A binder for this site on an ATP-binding protein from Actinomycetes faced a mixed chemical problem. The largely helical surface offered leucine, valine and proline side chains for burial, but set them among glutamates and arginines, which are costly to cover without a polar partner.

Target sequence: MTKHLPAPRHSHARGGPLRGGRDGRIDAAGAPELVVVVGLQGAGKSTWVQRHLAATHAVVSKDHWPRARRREARQQRVVAELLAAGRSVVVDNTHPSPEERAPLVAAARAAGLPVRAVWVDTPLEQCLARVEARNATREERARVPLVGVLSARRRFRPPSEDEGFDRVDLVRPGS

Starting minibinder: MFERFRRLLRSIPSPEISEERIEIGERRAREARERYGADEIDALELFAYIVMRDSGYSPEDRARLISFFEREARRVFLQ

A model of the two together, with the target as the first chain:
């Protein structure tokens, strides 16, 4: 428990930085950021996001609008609005190619905020097995076609700082 | 179409690959094209994956062979 307040100590702070502030004014999250998750279906992206970021970042995914047309455009608007409102944001989609990541990098730049990639690098065979196991317990309309995992893998390029990310964080779950 | 890929599968040093496994893989690939609009390359990769998974290939060997079949399918269908 870190505190940095000249204020009373009975508000035990959690990792707070330097403050001239008060009891209720702690900026626990620091400066906002955009996180772009990268990984195949079945990689464990959502589990990782929930465990590490969901308490401090607004979670955005195209899966939140399963029936919407133009879900990409809606995602882009929601991300821009959340960043402008001072929220950190994590976007939890596959994002296999630079072209699919570029609009999000541009959104962070337009907001003047840092952007990083979190690459959840689970082997293809494990992704396919997990998707198939989950599909066995799901309604048909909620199933992820295995061919979609293969298509994403075929488009896949490792995320890179050359795309405009300030950092690329590599995650290999289950190793 | 799949006959060329049947011969390719049989040319690989492998566990025994039965006609039943091939037929299941072909059905799944055809469904992917008809139901999900998969292109020919993705469908052939799915075919190869299903057949190899069901025939006892290791996960590592399956990943290598899927990549090989992708390249062969591109050579055949995207010249």
């Amino acid at each position: 428990m870190t505190k940095h307040l000249p204020a009373p100590r009975h508000s035990h702070a959690r990792g707070g930085p330097l403050r001239g502030g008060r009891d209720g004014r702690i900026d626990a999250a620091g400066a906002p950021e955009l996180v772009v998750v990268v990984g195949l279906q079945g990689a464990g992206k959502s589990t990782w996001v929930q465990r590490h970021l969901a308490a401090t970042h607004a979670v955005v995914s195209k899966d939140h609008w399963p029936r919407a047309r133009r879900r990409e455009a809606r995602q882009q608007r929601v991300v821009a609005e959340l960043l402008a409102a001072g929220r950190s944001v994590v976007v939890d989609n596959t994002h296999p190619s630079p072209e699919e990541r570029a609009p999000l990098v541009a959104a962070a730049r337009a907001a003047g905020l840092p952007v990083r990639a979190v690459w959840v690098d689970t082997p293809l065979e494990q992704c396919l097995a997990r998707v198939e196991a989950r599909n066995a317990t799901r309604e048909e309309r909620a199933r992820v076609p295995l061919v979609g995992v293969l298509s994403a893998r075929r488009r896949f390029r490792p995320p890179s700082e050359d795309e405009g990310f300030d950092r690329v964080d590599l995650v290999r779950p289950g190793s | 179409m799949f006959e060329r890929f049947r011969r390719l599968l049989r040319s690989i040093p492998s566990p025994e690959i039965s006609e039943e496994r091939i037929e299941i893989g072909e059905r799944r690939a055809r469904e992917a094209r008809e139901r999900y609009g998969a292109d020919e390359i993705d469908a052939l990769e799915l075919f190869a994956y299903i057949v190899m998974r069901d025939s006892g290939y290791s996960p590592e060997d399956r990943a290598r062979l899927i990549s090989f079949f992708e390249r062969e399918a591109r050579r055949v269908f995207l010249q």

All structures were computed, and each effect came from comparing modelled interfaces rather than from measurement. Each variant was built on the incumbent, the best design up to that point, and judged against it. Below, residues numbered up to 79 belong to the binder, and those above 120 to the target.

The first variant was A38Q/P59A. Ala38, in a loop, rested against the target's Val147, while Pro59 in helix 4 only grazed Glu125. The pair was predicted to be severely damaging, and the starting design stayed. The model could not place the variant reliably. Glutamine may have been too large and polar beside Val147, though its effect was not separated from that of losing the proline.

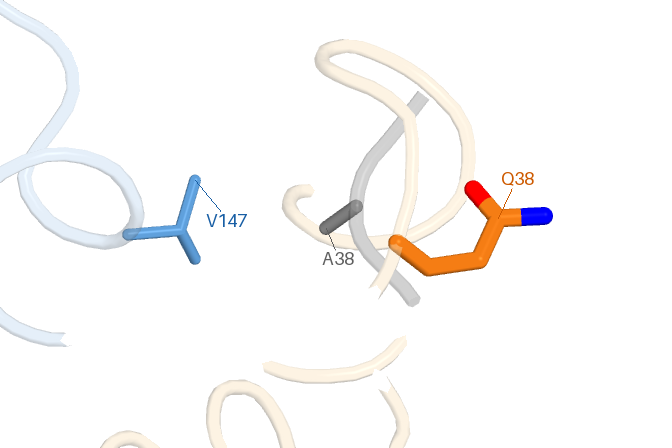
A38Q near the target's Val147, with the old side chain gray, the new one orange and target residues blue. Only one of the repeated predictions is pictured each time, with dashes for its possible hydrogen bonds; the discussion ignores those that don't recur across predictions.

I66R replaced a helix 4 isoleucine that brushed Leu124. Predicted binding was improved, and this variant became the incumbent. Arg66 formed a salt bridge with Glu125, and Tyr49 gained a hydrogen bond to Glu132. A long, positive side chain probably made use of an acid that isoleucine could not pair with.

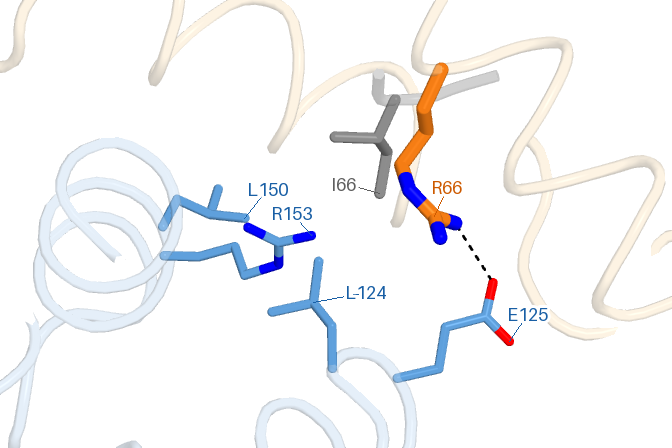
I66R with the target's Leu124, Glu125, Leu150 and Arg153.

I41V/R62M changed Ile41 in helix 3, by then without a lasting target contact, and Arg62 in helix 4, which lay against Glu125 and paired with its charge. The variant was predicted to strengthen binding greatly, and both mutations were carried forward. Val41 made no stable contact, Met62 kept the packing on Glu125, and Pro59 settled against Glu125 and Gln126. With Arg66 already serving that glutamate, a neutral residue at 62 may have relieved crowding of positive charge, but neither mutation was tested alone.

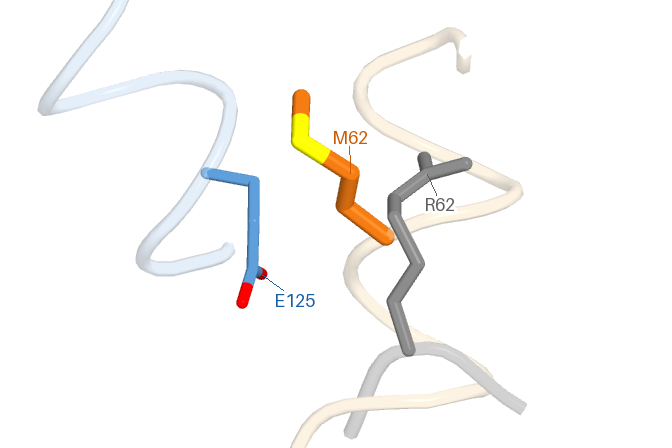
R62M beside the target's Glu125.

R53K/P59K/M62A/R66D altered Arg53 in helix 3, the salt-bridge partner of Glu132, and the helix 4 residues gathered around Glu125. By the model, it was far less likely to bind, and it was dropped. Lys53 preserved its salt bridge, but positions 59, 62 and 66 all disengaged. Aspartate would be expected to repel Glu125, and alanine was probably too short to reach it.

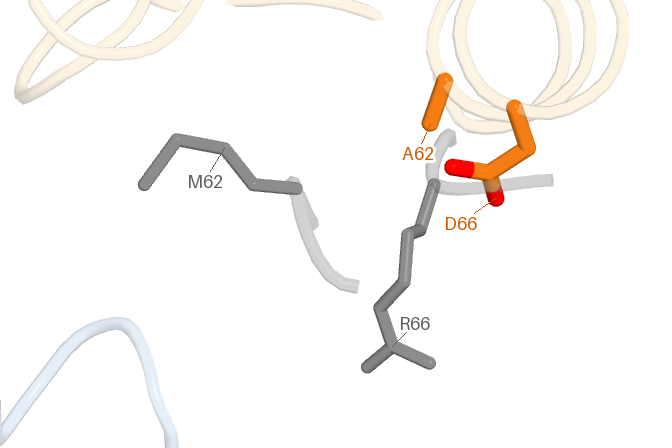
R66D and M62A, with the old binder laid onto the new pose and no target residue near enough to draw.

M62L exchanged the methionine lying against Glu125 for a branched side chain. It was predicted to be tolerated, with no clear gain, so Met62 remained. Leucine packed on the same glutamate, suggesting that nonpolar bulk mattered more here than exact shape.

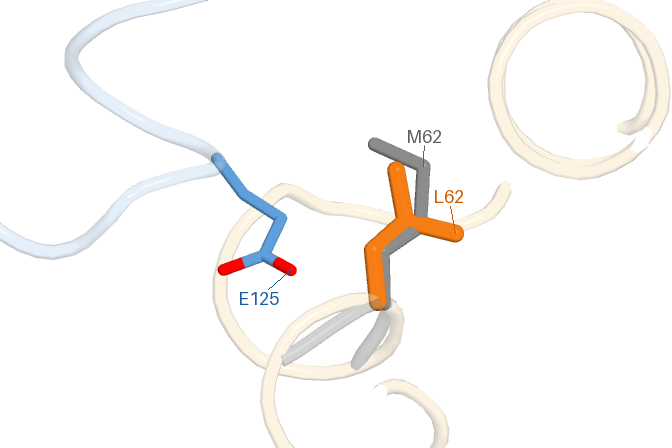
M62L beside the target's Glu125, with the old binder laid onto the new pose.

E45K/Y49L changed helix 3, where Glu45 leaned on Leu150 and Tyr49 both covered Leu128 and hydrogen-bonded to Glu132. Predicted binding was sharply reduced, and the incumbent stood. No dependable complex emerged. Leucine lacked tyrosine's ring and hydroxyl, while lysine brought positive charge toward the target's Arg153 and Arg154; either could have contributed.

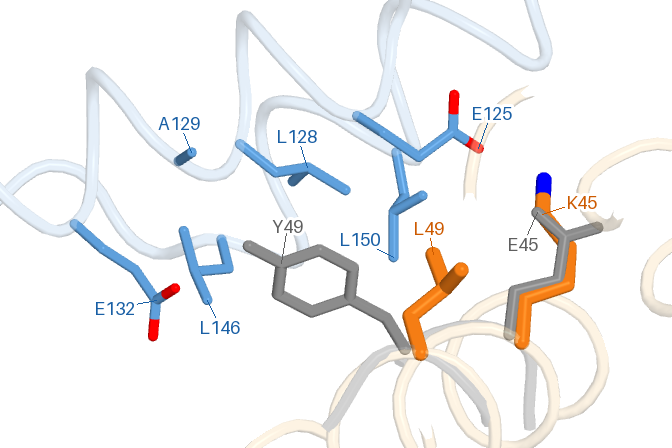
Y49L and E45K laid onto the earlier pose, with the target's Glu125, Leu128, Ala129, Glu132, Leu146 and Leu150.

D42E/Y49R/A63W/E70W again replaced Tyr49, along with Asp42 in helix 3, which touched Leu150 and paired with Arg154. In helix 4, Ala63 and Glu70 merely skimmed Glu125 and Arg153, respectively. The combination was predicted to impair binding heavily and was discarded. Its position on the target was uncertain, leaving the cause open, although a charge beside Leu128 and the bulk of the tryptophans were plausible liabilities.

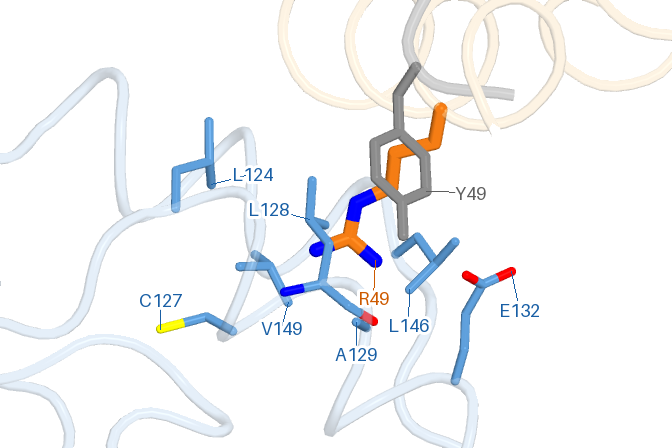
Y49R laid onto the earlier pose, among target residues including Leu128, Glu132 and Leu146.

D39W/Y49F removed the Tyr49 hydroxyl that bonded to Glu132, and the loop aspartate that packed and paired with Arg154. This was predicted to weaken binding, so neither mutation was kept. Phe49 still covered Leu128 and Trp39 still lay on Arg154, but the hydrogen bond and salt bridge were gone. Packing alone apparently did not make up for the lost polar interactions.

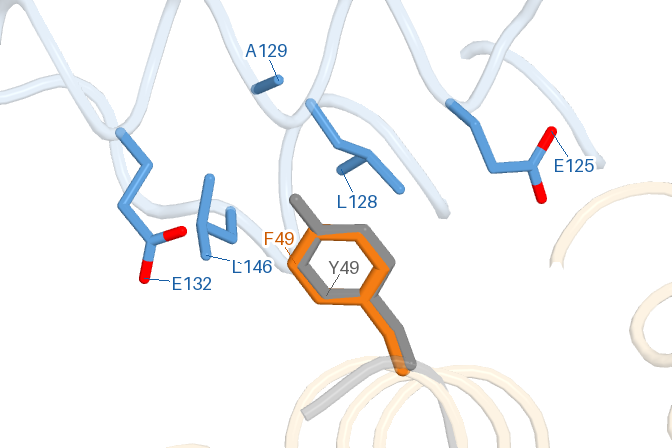
Y49F with the target's Glu125, Leu128, Ala129, Glu132 and Leu146.

L46A shortened the helix 3 leucine seated on Leu146 and Val147. The model rated this single mutation highly damaging, and Leu46 stayed. Alanine made only glancing contact with Val147 and Leu150. Tyr49 and Ile50 picked up contact with Leu146, but Tyr49 lost its bond to Glu132. The leucine probably both filled the hydrophobic patch and kept its neighbours in register.

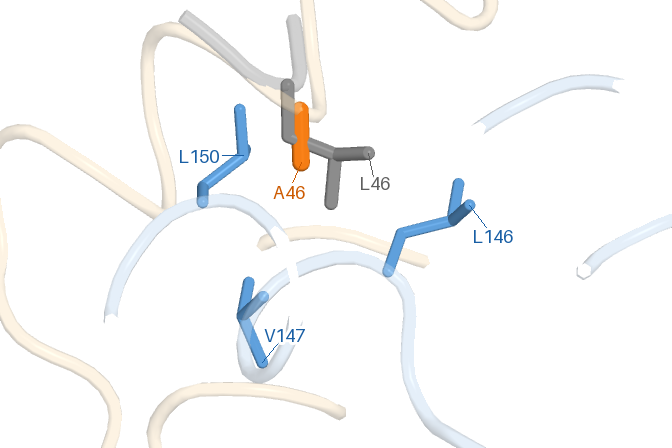
L46A facing the target's Leu146, Val147 and Leu150.

A43L/E45L/R53K/P59L involved Ala43 in helix 3, which had no persistent contact, Glu45 on Leu150, Arg53 paired with Glu132, and Pro59 on Glu125 and Gln126. The set was predicted to be advantageous and became the incumbent. Leu43 just reached Val147, Leu45 packed on Leu150, Lys53 kept the salt bridge, and Leu59 extended its packing to Ala129. Leucine plausibly suited Leu150 better than a carboxylate had, though the gain could not be assigned to any one mutation.

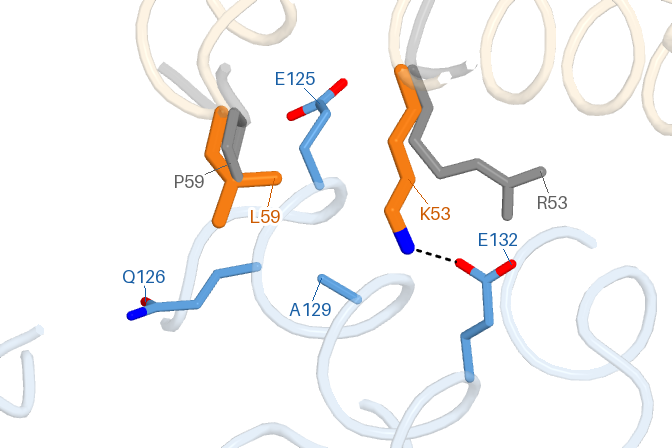
P59L and R53K with the target's Glu125, Gln126, Ala129 and Glu132.

Y49S changed only the tyrosine, which now bonded to the Ala129 backbone as well as to Glu132 while covering Leu128. Predicted binding was drastically reduced, and Tyr49 was retained. The model found no convincing arrangement of the chains. Serine had a hydroxyl, but presumably neither the reach to deliver it nor the surface to cover Leu128.

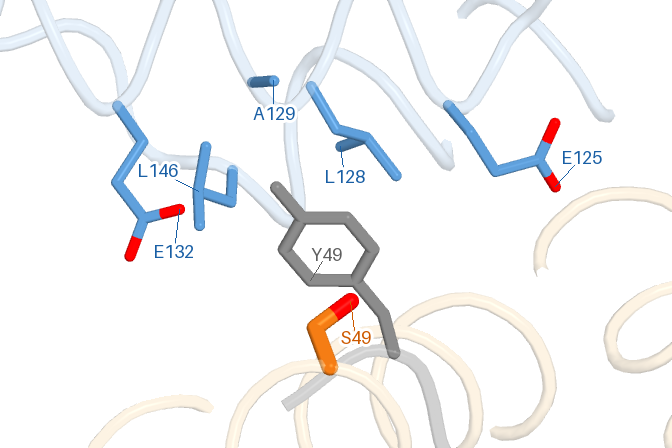
Y49S laid onto the earlier pose, with the target's Glu125, Leu128, Ala129, Glu132 and Leu146.

Y36F/L43E/Y49L/K53Q altered Tyr36 in helix 2, which lay across Pro145 and Val147, Leu43 at the edge of Val147, and the Glu132 partners Tyr49 and Lys53. This variant was much less likely to bind, by the model, and was set aside. It could not be placed with confidence. Losing the ring at 49 fitted the earlier pattern, but the neutralized lysine or a new charge near Val147 may also have mattered.

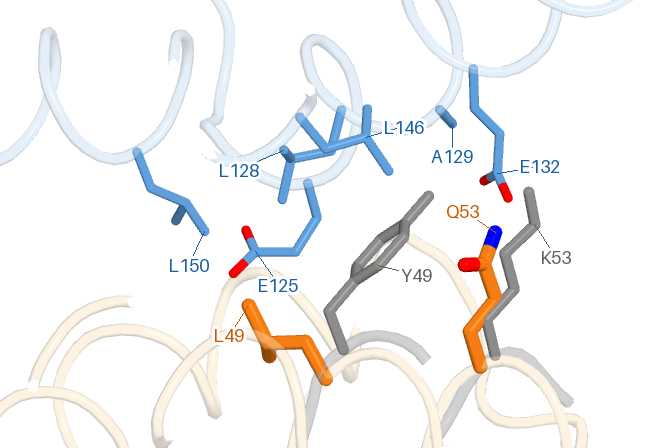
Y49L and K53Q laid onto the earlier pose, with target residues including Leu128, Ala129 and Glu132.

L59A trimmed the leucine spanning Glu125, Gln126 and Ala129. Predicted binding was essentially unchanged, and the incumbent kept Leu59. Alanine touched only Glu125, so the wider packing seemed to add little. In hindsight, this cast more suspicion on A38Q in the first variant, although the background differed.

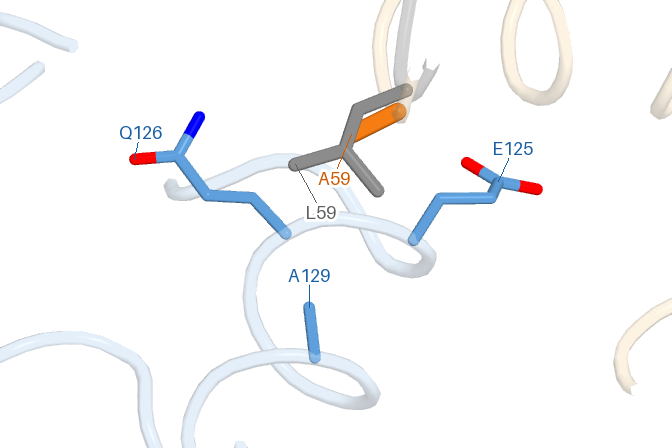
L59A with the target's Glu125, Gln126 and Ala129.

L43A/L46T/K53V/M62L changed Leu43 beside Val147, Leu46 on Leu146 and Val147, Lys53 opposite Glu132, and Met62 on Glu125. It was predicted to weaken binding greatly and was not adopted. No trustworthy binding geometry resulted. Since Ala43 and Leu62 had been accommodated before, the likelier causes were the small, polar threonine on the hydrophobic patch and the missing charge at 53.

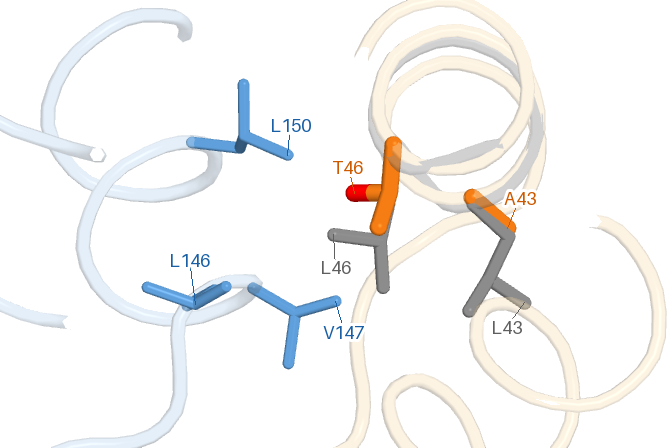
L46T and L43A laid onto the earlier pose, with the target's Leu146, Val147 and Leu150.

R35S/K53I replaced Arg35 in helix 2, salt-bridged to Glu140, and Lys53, salt-bridged to Glu132. Predicted binding fell steeply, leaving the incumbent in place. Ser35 lost touch with the target, Ile53 only grazed Leu128 and Glu132, and Tyr49 no longer bonded to Glu132. Leaving these acids without partners probably explained the loss, though their shares were unresolved.

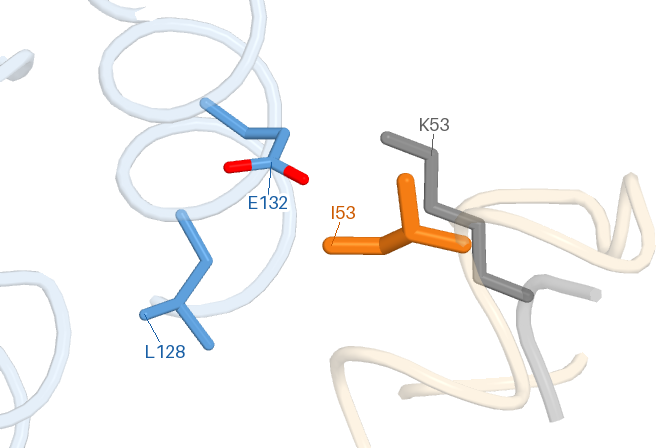
K53I near the target's Leu128 and Glu132.

The best design overall carried I41V/A43L/E45L/R53K/P59L/R62M/I66R. It had a confidently modelled interface and was predicted to bind far better than the start.

Final sequence: MFERFRRLLRSIPSPEISEERIEIGERRAREARERYGADEVDLLLLFAYIVMKDSGYSLEDMARLRSFFEREARRVFLQ

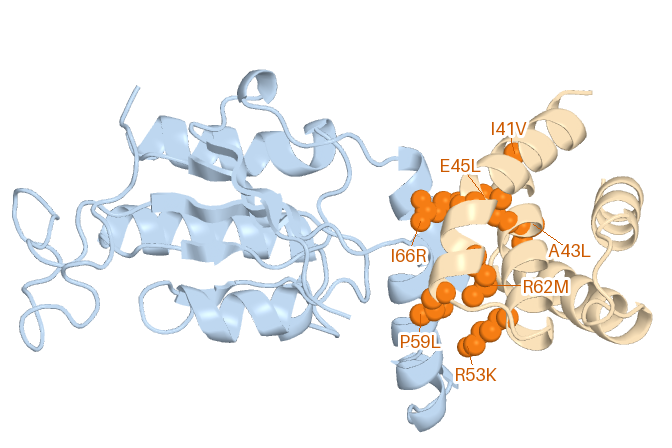
The final complex, with the target pale blue, the binder pale orange and side chains that differ from the start as orange spheres.

For this target, the predictions favored a hydrophobic centre bordered by matched charges. The clearest needs were a large aliphatic residue at binder position 46, on Leu146 and Val147, and tyrosine at 49, covering Leu128 while bonding to Glu132. Tyr36, a small Ala38 and Leu45 completed the nonpolar surface, though their individual contributions were not isolated.

At the border, the model favored arginine at 66 for Glu125, with methionine or leucine nearby at 62. Evidence from combined mutations also supported lysine or arginine at 53 for Glu132, arginine at 35 for Glu140, and aspartates at 39 and 42 for Arg154. Position 59 accepted leucine or alanine. The changes to avoid, by these predictions, were shrinking Leu46, replacing Tyr49, placing an acid opposite Glu125, and stripping the target's charged residues of their partners.